# Nanobody substitutions at the surface of an HTH LytTR-type domain

The nanobody covered a largely hydrophobic surface of its target, an HTH LytTR-type domain-containing protein from Bacteroidota. This surface comprised the C-terminal helix and tail, neighbouring loops and the edge of a strand. All structures were computed, and every effect described reflects a model's assessment of the interface rather than a measurement.

Target sequence: MQKEKIYIQSQTGISFLDIKDILYCVAEGNYTKIMMTDNSSYIVSKHLKKIEEQLPAPIFFRCHRSWIINLNHVKEMCRNQKHTLIMNNHEAIKLSVRNIAKFRKTIDLCFNSFKN

Starting nanobody: QVQLQESGGGLEQAGDSLRLSCAASGLFSILDTMGWFRQAPGKEREFVAYIRRLGGSTYYTNSVKGRFTISRDNAKNTVYLQMNSLKPEDTAVYYCARRSPVVSGRSIRFEIYWGQGTQVTVSS

A model of the two together, with the target as the first chain:
């Protein structure tokens, strides 16, 4: 199946990344780190907001000022751990309190398209 | 490589109960919805029930409300359909379904993955 990709410039050159294989993007200083499902990563000289604009909403969700996660790779949400999101690679990422309402609305929008 | 395996179908008498199971493999996300469809002989496949992975909200077609209950065990990646007060009209092949978002270009669409089906027959 042809997979959709994004183009990035990293310290090693141009890479075409399969969007489905992106776990998350995280701001690190003046760079953005893109983490892949195979545990590889890419460092990009772009602000997180610019990366966010290239990624399909609502699947890619800005859960923190420094984090964008791929909701397709979130395994579960642990409510007794202050809304901790467990990724398919077992990393735990906290959903900030101020983003809980937006997160729930985003999830509901994904399910509302199910009315087809 | 999503795979769905139904079990629990069989022959029952009207008024009896039956529990269907669907074990799912592959990577899950909180965006997934799992459910059941059924197809009676000579009819089109119809929706029965679904359950959202996040939050556990359930939805039922009108003809099964109050009689069927969908539930899940997320640790086992399994959904169940408890079918009570069975009627001959419930006779069908029951299919487990998983609806997942798939990225297509810069957009999102949803795909449905199907199991092989399990026969439920209800005699009067």
């Amino acid at each position: 199946m042809q997979k959709e990709k994004i183009y990035i410039q990293s310290q090693t050159g141009i890479s075409f990344l399969d969007i489905k294989d992106i776990l998350y993007c995280v701001a690190e200083g003046n760079y953005t780190k893109i983490m892949m499902t195979d545990n590889s990563s890419y460092i990009v000289s772009k602000h997180l907001k610019k990366i966010e604009e290239q990624l399909p909403a609502p699947i890619f969700f800005r859960c923190h000022r420094s984090w964008i996660i791929n909701l397709n790779h979130v395994k579960e949400m642990c409510r007794n751990q202050k809304h901790t999101l467990i990724m398919n690679n077992h990393e735990a990422i906290k959903l900030s309190v101020r983003n809980i309402a937006k997160f729930r609305k985003t999830i509901d929008l994904c399910f509302n398209s199910f009315k087809n | 490589q999503v795979q769905l395996q139904e079990s629990g179908g069989g022959l029952e008498q009207a008024g009896d109960s039956l529990r269907l199971s669907c074990a799912a493999s592959g990577l899950f996300s909180i965006l997934d919805t799992m459910g059941w469809f059924r197809q009676a002989p000579g009819k089109e496949r119809e929706f029965v029930a679904y359950i959202r992975r996040l939050g556990g909200s359930t939805y039922y077609t009108n003809s099964v409300k109050g009689r069927f209950t969908i539930s899940r065990d997320n640790a086992k990646n399994t959904v169940y359909l408890q079918m009570n007060s069975l009627k001959p009209e419930d006779t069908a092949v029951y299919y487990c379904a998983r609806r997942s978002p798939v990225v297509s270009g810069r957009s999102i669409r949803f795909e449905i993955y199907w199991g092989q089906g399990t026969q439920v027959t209800v005699s009067s």

Numbering is sequential along each chain rather than by an antibody scheme, and residues belong to the binder unless assigned to the target. Initially, CDR1 lay against the backbone of target Val74, CDR2 met the helix around target Asp108, and CDR3 stretched from target Phe114 to target Ile19. Each design was made from, and compared with, the parent sequence, meaning the best one up to that point.

## Leucine 27 to phenylalanine and arginine 52 to phenylalanine

Leu27 in CDR1 rested against target Asn88, while Arg52 in CDR2 formed a salt bridge with target Asp108 and touched target Phe111. With both replaced, predicted affinity was lower. The complex could not be modelled reliably, so loss of the salt bridge was only a possible cause.

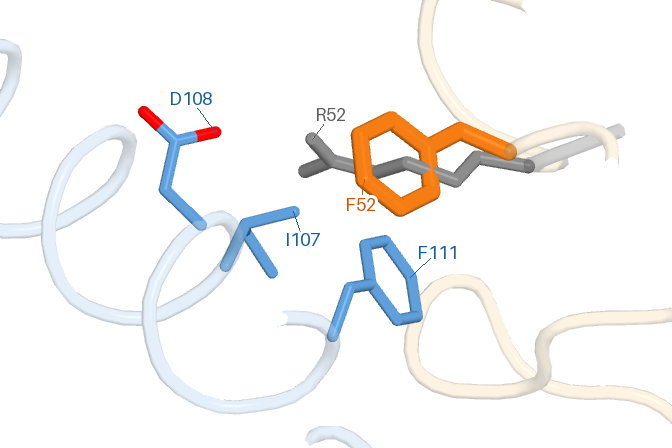
Arginine 52 to phenylalanine near target Ile107, Asp108 and Phe111, with the old side chain in gray, the new one in orange and target residues in blue. In every panel, a dashed line is a polar contact in that particular model; the text counts only contacts that most of the models share.

## Glycine 105 to phenylalanine

Gly105 in CDR3 only grazed target Glu4 and Ile19. The design was predicted to bind far better and became the parent sequence. Phe105 lay against target Glu4, Lys5, Ile6, Ile19 and Pro56, and its backbone hydrogen-bonded to target Glu4. The ring probably covered a partly hydrophobic patch that glycine had left open, outweighing the contacts lost at nearby Pro101.

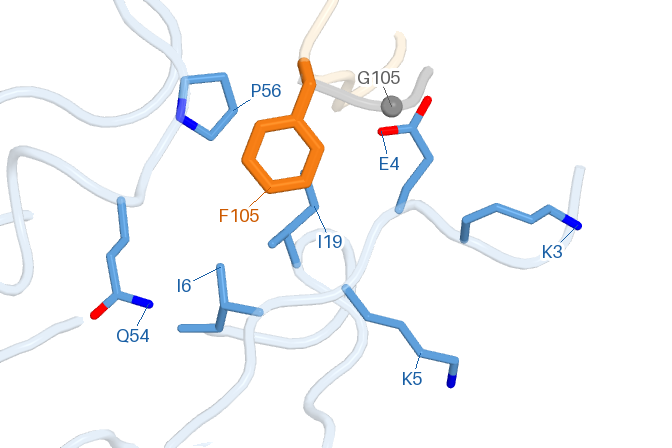
Glycine 105 to phenylalanine, with target Glu4, Lys5, Ile6, Ile19 and Pro56.

## Tyrosine 50 to serine

Tyr50 in CDR2 contacted target Phe114. Serine was predicted to be tolerated, but was not carried forward. It still touched that ring, and Tyr59 gained contact with target Lys115, suggesting that a large aromatic side chain was dispensable at position 50.

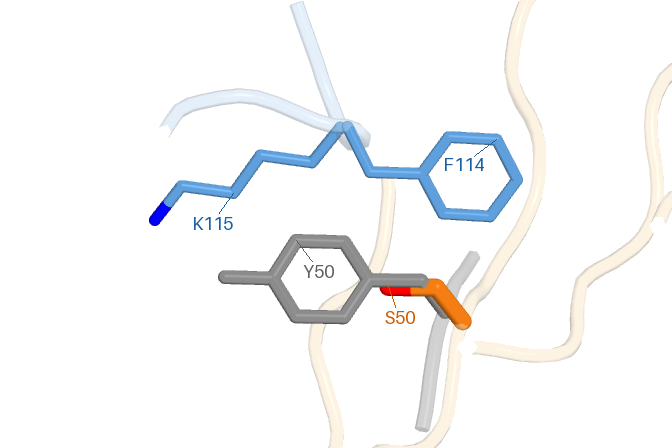
Tyrosine 50 to serine, with target Phe114 and Lys115.

## Isoleucine 30 to valine

Ile30 in CDR1 made a backbone-to-backbone hydrogen bond with target Val74 and nestled against target Val74, Glu76 and Phe103. The valine design underperformed in silico. It kept the hydrogen bond but no longer reached target Phe103, and Ser29 and Ile108 also lost contacts. Being a methylene group smaller, valine probably filled the site less completely.

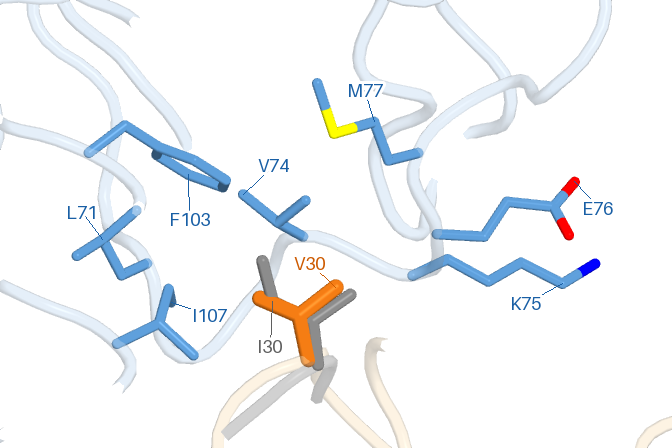
Isoleucine 30 to valine, with target Val74, Glu76 and Phe103.

## Serine 57 to asparagine

Ser57 in CDR2 had no consistent contact with the target. Predicted affinity was essentially unchanged, and the parent sequence was retained. Although Pro101 gained contact with target Ile59, Asn57 itself stayed clear of the interface, which probably explained the neutral result.

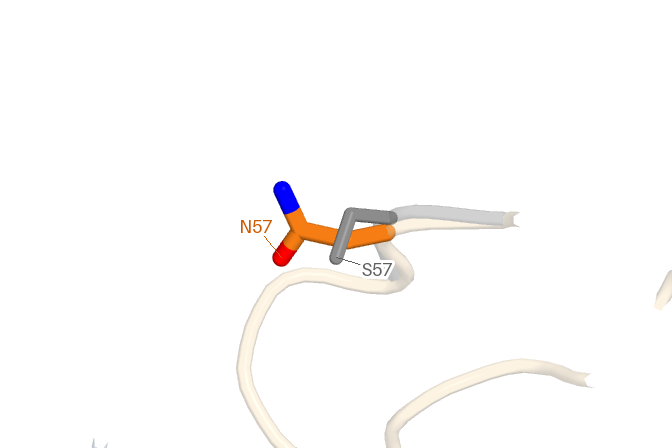
Serine 57 to asparagine, with no target residue close enough to be drawn.

## Phenylalanine 28 to leucine and valine 103 to alanine

Phe28 in CDR1 skimmed target Val74, Lys75 and Asn88, while Val103 in CDR3 contacted target Ile19, Lys20, Ile59, Phe60 and Asn72. The pair was predicted to be advantageous, and both substitutions were carried forward. Leu28 remained peripheral, and Ala103 kept only target Ile59 and Phe60. Pro101 regained a backbone hydrogen bond to target Asn72 and met target Cys110. The smaller alanine may have let CDR3 settle closer, although neither substitution was tested alone.

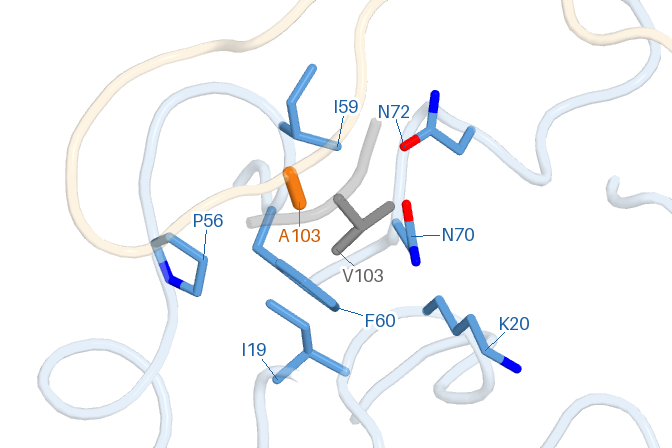
Valine 103 to alanine, with target Ile19, Ile59, Phe60 and Asn72.

## Leucine 31 to tyrosine and glycine 55 to asparagine

Leu31 in CDR1 sat against target Leu71 and Cys110, and Gly55 in CDR2 brushed target Arg79. This design was predicted to bind far worse, and its placement on the target was uncertain. A bulky, hydroxyl-bearing ring may not have fitted the leucine's hydrophobic site, but the loss of glycine's backbone freedom could also have mattered.

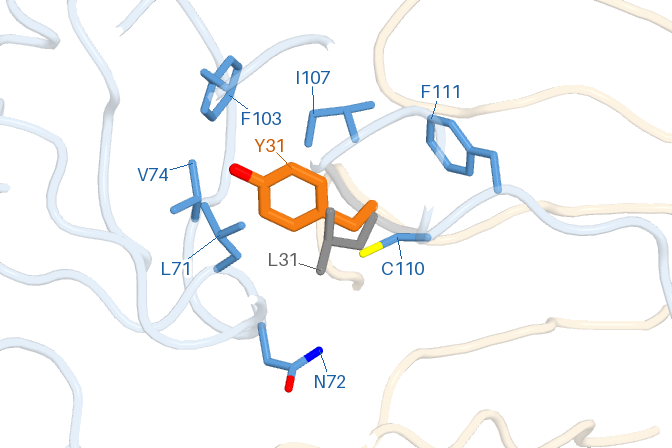
Leucine 31 to tyrosine, laid onto the parent's pose, with target Leu71, Ile107 and Cys110.

## Leucine 54 to histidine and phenylalanine 105 to isoleucine

Leu54 in CDR2 touched target Ile107 and Phe111, and Phe105 covered the patch around target Ile6 and Ile19. Together, the substitutions were expected to hurt binding. His54 met target Met77 instead of the helix, while Ile105 kept target Glu4 and Ile19 but lost target Lys5, Ile6 and Pro56. Reduced hydrophobic burial at either site could have been responsible.

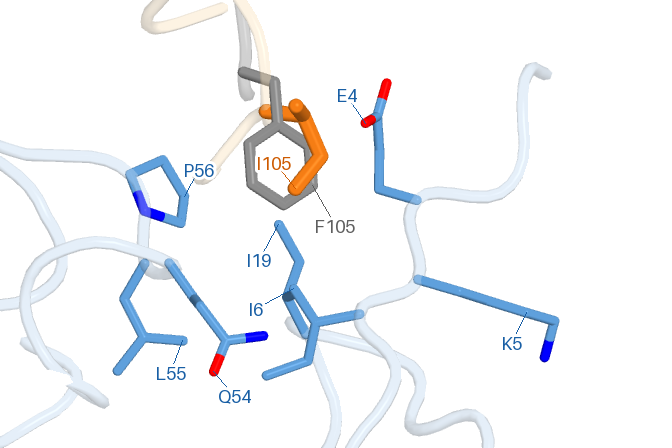
Phenylalanine 105 to isoleucine, with target Glu4, Ile6, Ile19 and Pro56.

## Threonine 33 to methionine and leucine 54 to methionine

Thr33 in CDR1 contacted target Phe114, and Leu54 contacted target Ile107 and Phe111. The design roughly matched the parent sequence in silico and was not adopted. Met33 reached target Phe111 and Phe114, and Met54 lay against target Met77, Phe103 and Ile107. The wider contacts brought no evident benefit, perhaps because ordering flexible methionine side chains carries a cost.

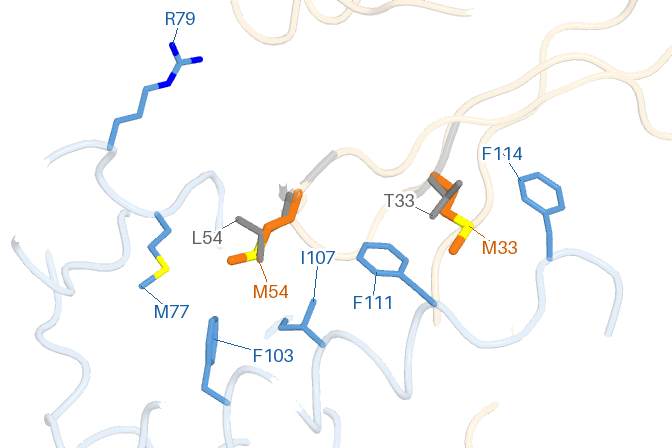
Leucine 54 to methionine and threonine 33 to methionine, with target Met77, Phe103, Ile107, Phe111 and Phe114.

## Isoleucine 30 to aspartate and arginine 52 to serine

In the parent sequence, Ile30 lay against target Val74 and Glu76, and Arg52 touched target Phe111. Predicted affinity was far lower after the double substitution, and no dependable binding mode emerged. A carboxylate in a hydrophobic site beside target Glu76 was a plausible cause, although this design could not separate it from the loss of arginine.

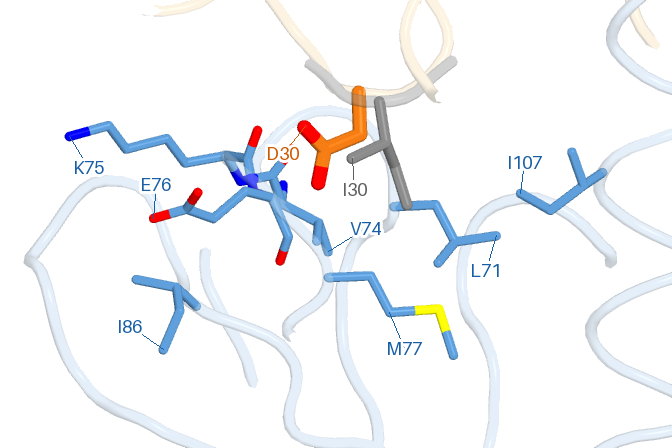
Isoleucine 30 to aspartate, laid onto the parent's pose, with target Leu71, Val74 and Glu76.

## Serine 29 to histidine

Ser29 in CDR1 touched target Asn72. Histidine was predicted to be damaging. It kept that contact and added a hydrogen bond to the same residue, while Leu31 and Leu54 gained contacts too. These changes did not explain the result, and showed that an added hydrogen bond need not raise predicted affinity.

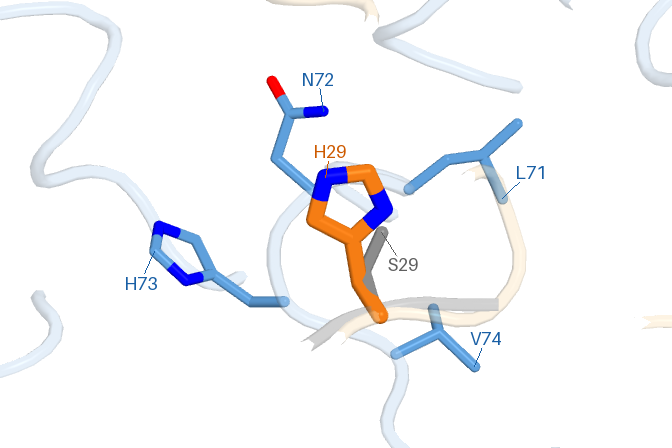
Serine 29 to histidine, with target Leu71, Asn72, His73 and Val74.

## Arginine 99 to phenylalanine and phenylalanine 105 to valine

Arg99 in CDR3 hydrogen-bonded to the backbone of target Asn112 and Ser113 and leaned on target Phe114, while Phe105 spanned the patch from target Glu4 to Pro56. The design underperformed by a wide margin in silico. Phe99 still touched target Phe114, but its ring could not donate arginine's hydrogen bonds, and Val105 retained only target Glu4. Both losses may have contributed.

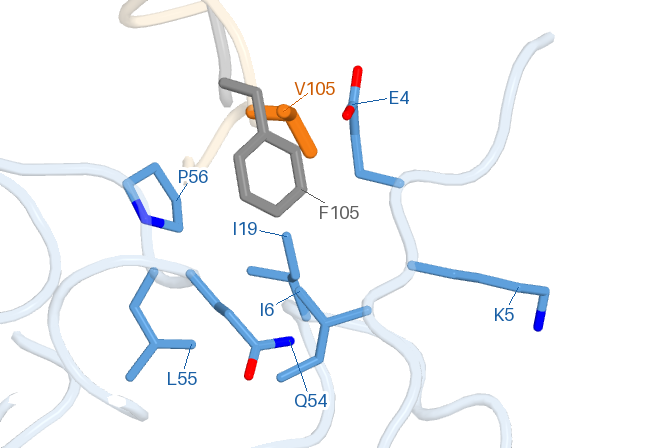
Phenylalanine 105 to valine, with target Glu4, Ile6, Ile19 and Pro56.

## Arginine 99 to isoleucine and proline 101 to isoleucine

Arg99 engaged the backbone near the target's C terminus, and Pro101 in CDR3 touched target Ile59 and Cys110 while hydrogen-bonding to target Asn72. With isoleucine at both positions, the nanobody was predicted to bind far worse. Ile99 kept only target Phe114. Ile101 preserved its backbone hydrogen bond but exchanged target Ile59 for target Phe111. Likely causes were the missing arginine hydrogen bonds, a loop no longer stiffened by proline, or both.

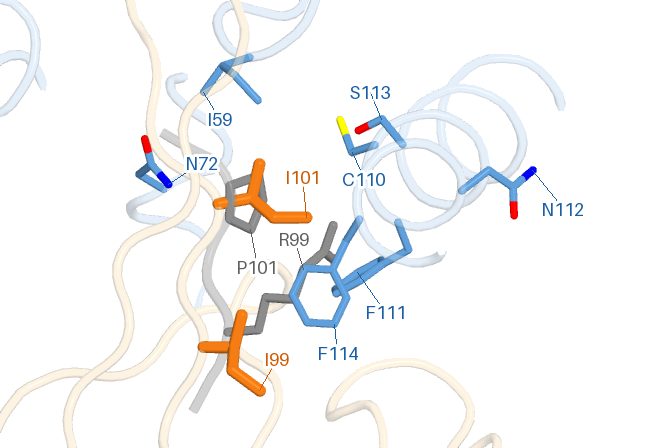
Proline 101 to isoleucine and arginine 99 to isoleucine, with target Ile59, Asn72 and Cys110 through Phe114.

## Isoleucine 30 to aspartate

Ile30, which paired with the backbone of target Val74 and touched target Glu76, was here replaced alone. The substitution was predicted to be severely damaging, and the binder could not be placed with confidence. Aspartate was thus sufficient for a large predicted loss even with Arg52 intact, probably because it brought a negative charge into nonpolar surroundings next to an acidic residue.

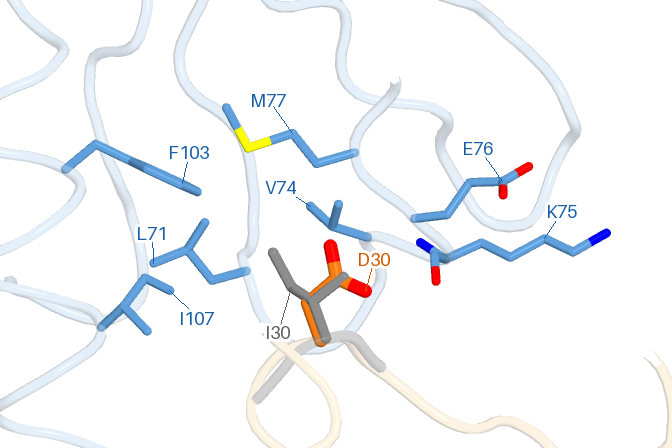
Isoleucine 30 to aspartate, laid onto the parent's pose, with target Val74, Glu76, Phe103 and Ile107.

## Isoleucine 108 to leucine

Ile108 in CDR3 rested on target Pro58. Leucine was expected neither to help nor to hurt appreciably, and the parent sequence stood. Leu108 contacted target Pro58, Ile59 and Leu109, suggesting that this nonpolar surface accepted either isomer.

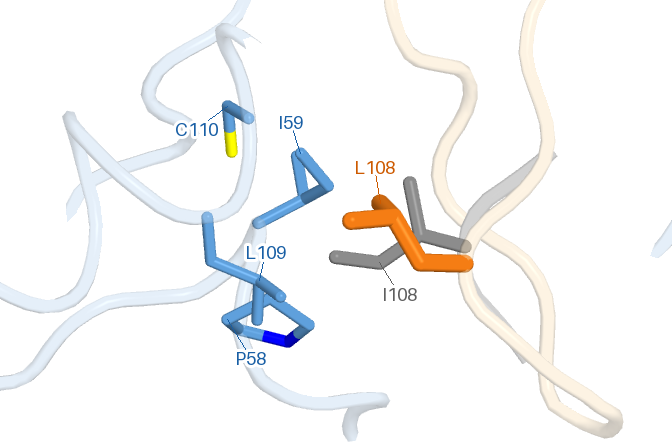
Isoleucine 108 to leucine, with target Pro58, Ile59, Leu109 and Cys110.

## Threonine 33 to histidine and phenylalanine 105 to glutamate

Thr33 touched target Phe114, and Phe105 lay across target Glu4, Lys5, Ile6, Ile19 and Pro56. The resulting design had far lower predicted affinity. His33 met target Phe111 and Phe114, as the tolerated methionine had, whereas Glu105 left the patch and only grazed target Met1 and Lys3. Ser104 also lost its hydrogen bond to target Glu4. Glutamate, poorly suited to a hydrophobic patch with an acidic edge, seemed the likelier cause, but was not tested alone.

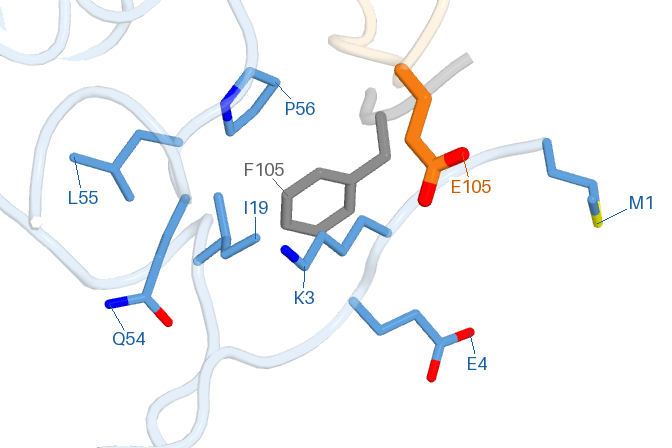
Phenylalanine 105 to glutamate, with target Met1, Lys3, Glu4 and Ile19.

## Serine 107 to glycine and phenylalanine 110 to proline

In CDR3, Ser107 made no lasting contact with the target, while Phe110 touched target Cys110 and Asn112. The design outperformed the parent sequence in silico and replaced it. Gly107 lightly met target Ala57 and Pro58. Pro110 and Pro101 now contacted target Phe114, which Thr33 and Tyr50 no longer reached, and Leu31 and Ile108 gained hydrophobic contacts. A flexible glycine and a rigid proline may together have reshaped the loop, but their separate contributions were unknown.

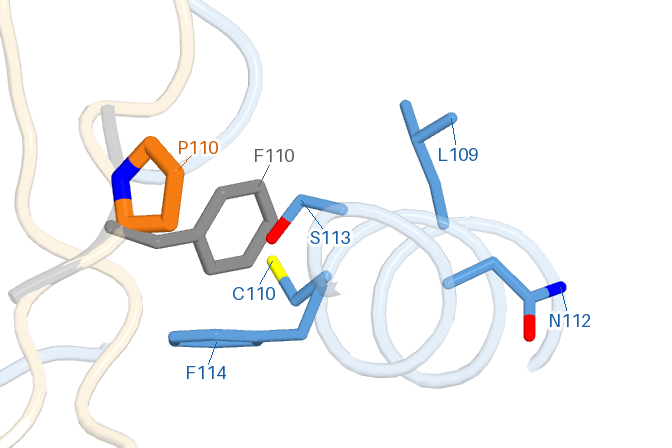
Phenylalanine 110 to proline, with target Cys110, Asn112 and Phe114.

## Arginine 99 to glutamine and alanine 103 to asparagine

Arg99 now touched target Phe114 and hydrogen-bonded to the backbone of target Lys115. Ala103 sat against target Ile59 and Phe60, with a backbone hydrogen bond to target Asn72. Replacing both was expected to hurt binding greatly. Gln99 contacted target Asn112 and Phe114, Asn103 kept only target Ile59, and neither retained its hydrogen bond. The binder shifted, costing Ile30 and Leu31 hydrophobic contacts. Shorter reach at position 99 or added polar bulk at position 103 may have unseated it.

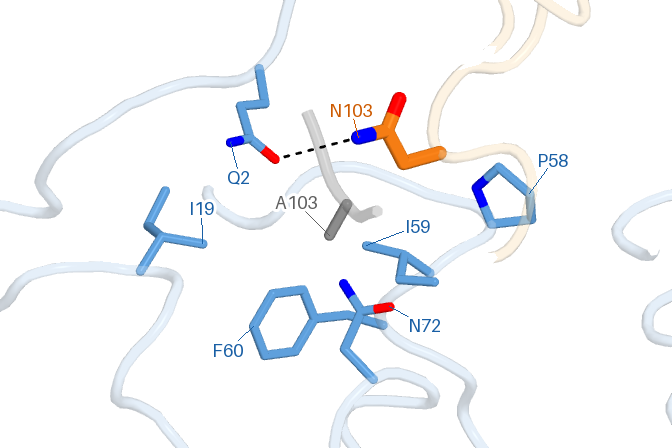
Alanine 103 to asparagine, with target Ile59, Phe60 and Asn72.

## Leucine 27 to isoleucine and glutamate 111 to aspartate

Leu27 contacted target Asn88, and Glu111 in CDR3 just reached target Phe114. The design was predicted to bind worse. Ile27 made only marginal contact with target Asn88, and Asp111 had no persistent partner on the target. Phe105 lost target Ile6 and Ile112 lost target Phe114, so these conservative substitutions may have acted indirectly through loop shape.

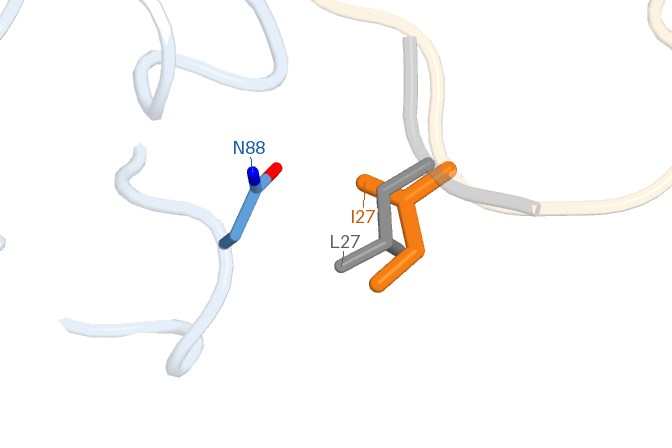
Leucine 27 to isoleucine, with target Asn88.

## The resulting nanobody

The best design combined phenylalanine 28 to leucine, valine 103 to alanine, glycine 105 to phenylalanine, serine 107 to glycine and phenylalanine 110 to proline. It was predicted to bind far better than the starting nanobody, and its interface was modelled with confidence.

Final sequence: QVQLQESGGGLEQAGDSLRLSCAASGLLSILDTMGWFRQAPGKEREFVAYIRRLGGSTYYTNSVKGRFTISRDNAKNTVYLQMNSLKPEDTAVYYCARRSPVASFRGIRPEIYWGQGTQVTVSS

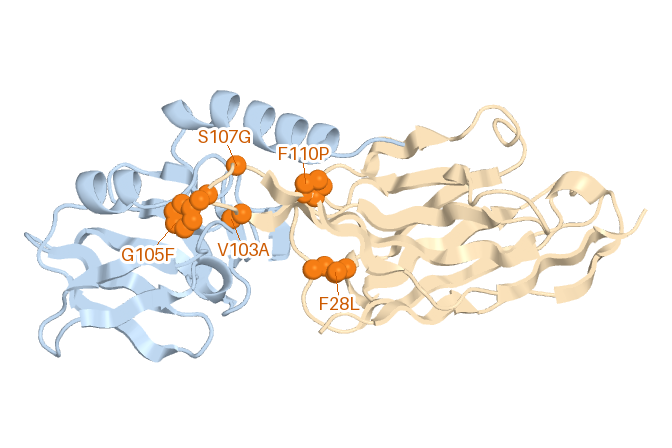
The whole final complex, with the target in pale blue, the binder in pale orange and side chains that differ from the start as orange spheres.

## What the predictions favored on this target

The predictions favored hydrophobic anchors in both CDR1 and CDR3. The clearest was phenylalanine at position 105, covering target Ile6, Ile19 and Pro56. Glycine was far poorer there, and designs with isoleucine, valine or glutamate also underperformed, each alongside another substitution. At position 30, isoleucine was preferred to valine and strongly preferred to aspartate, with its side chain reaching target Phe103 and its backbone paired with target Val74. Leu31 extended this anchor to target Ile59, Leu71 and Cys110.

Between the anchors, the favored CDR3 carried small residues at positions 103 and 107, prolines at 101 and 110 against target Phe114, and an aliphatic side chain at 108, although most of this evidence came from paired substitutions. Polar interactions completed the modelled interface: Arg52 paired with target Asp108, Ser104 and Arg109 engaged target Glu4, and Arg99 hydrogen-bonded to the backbone of the target's tail. Every design lacking Arg99 had far lower predicted affinity, though none changed it alone. Positions 33, 50, 54 and 57 accepted some variation without gain.

Above all, the predictions argued against shrinking the anchors or making them acidic. They also disfavored histidine at position 29 and, less certainly, larger polar side chains at 31 and 103 or removal of the arginines at 52 and 99.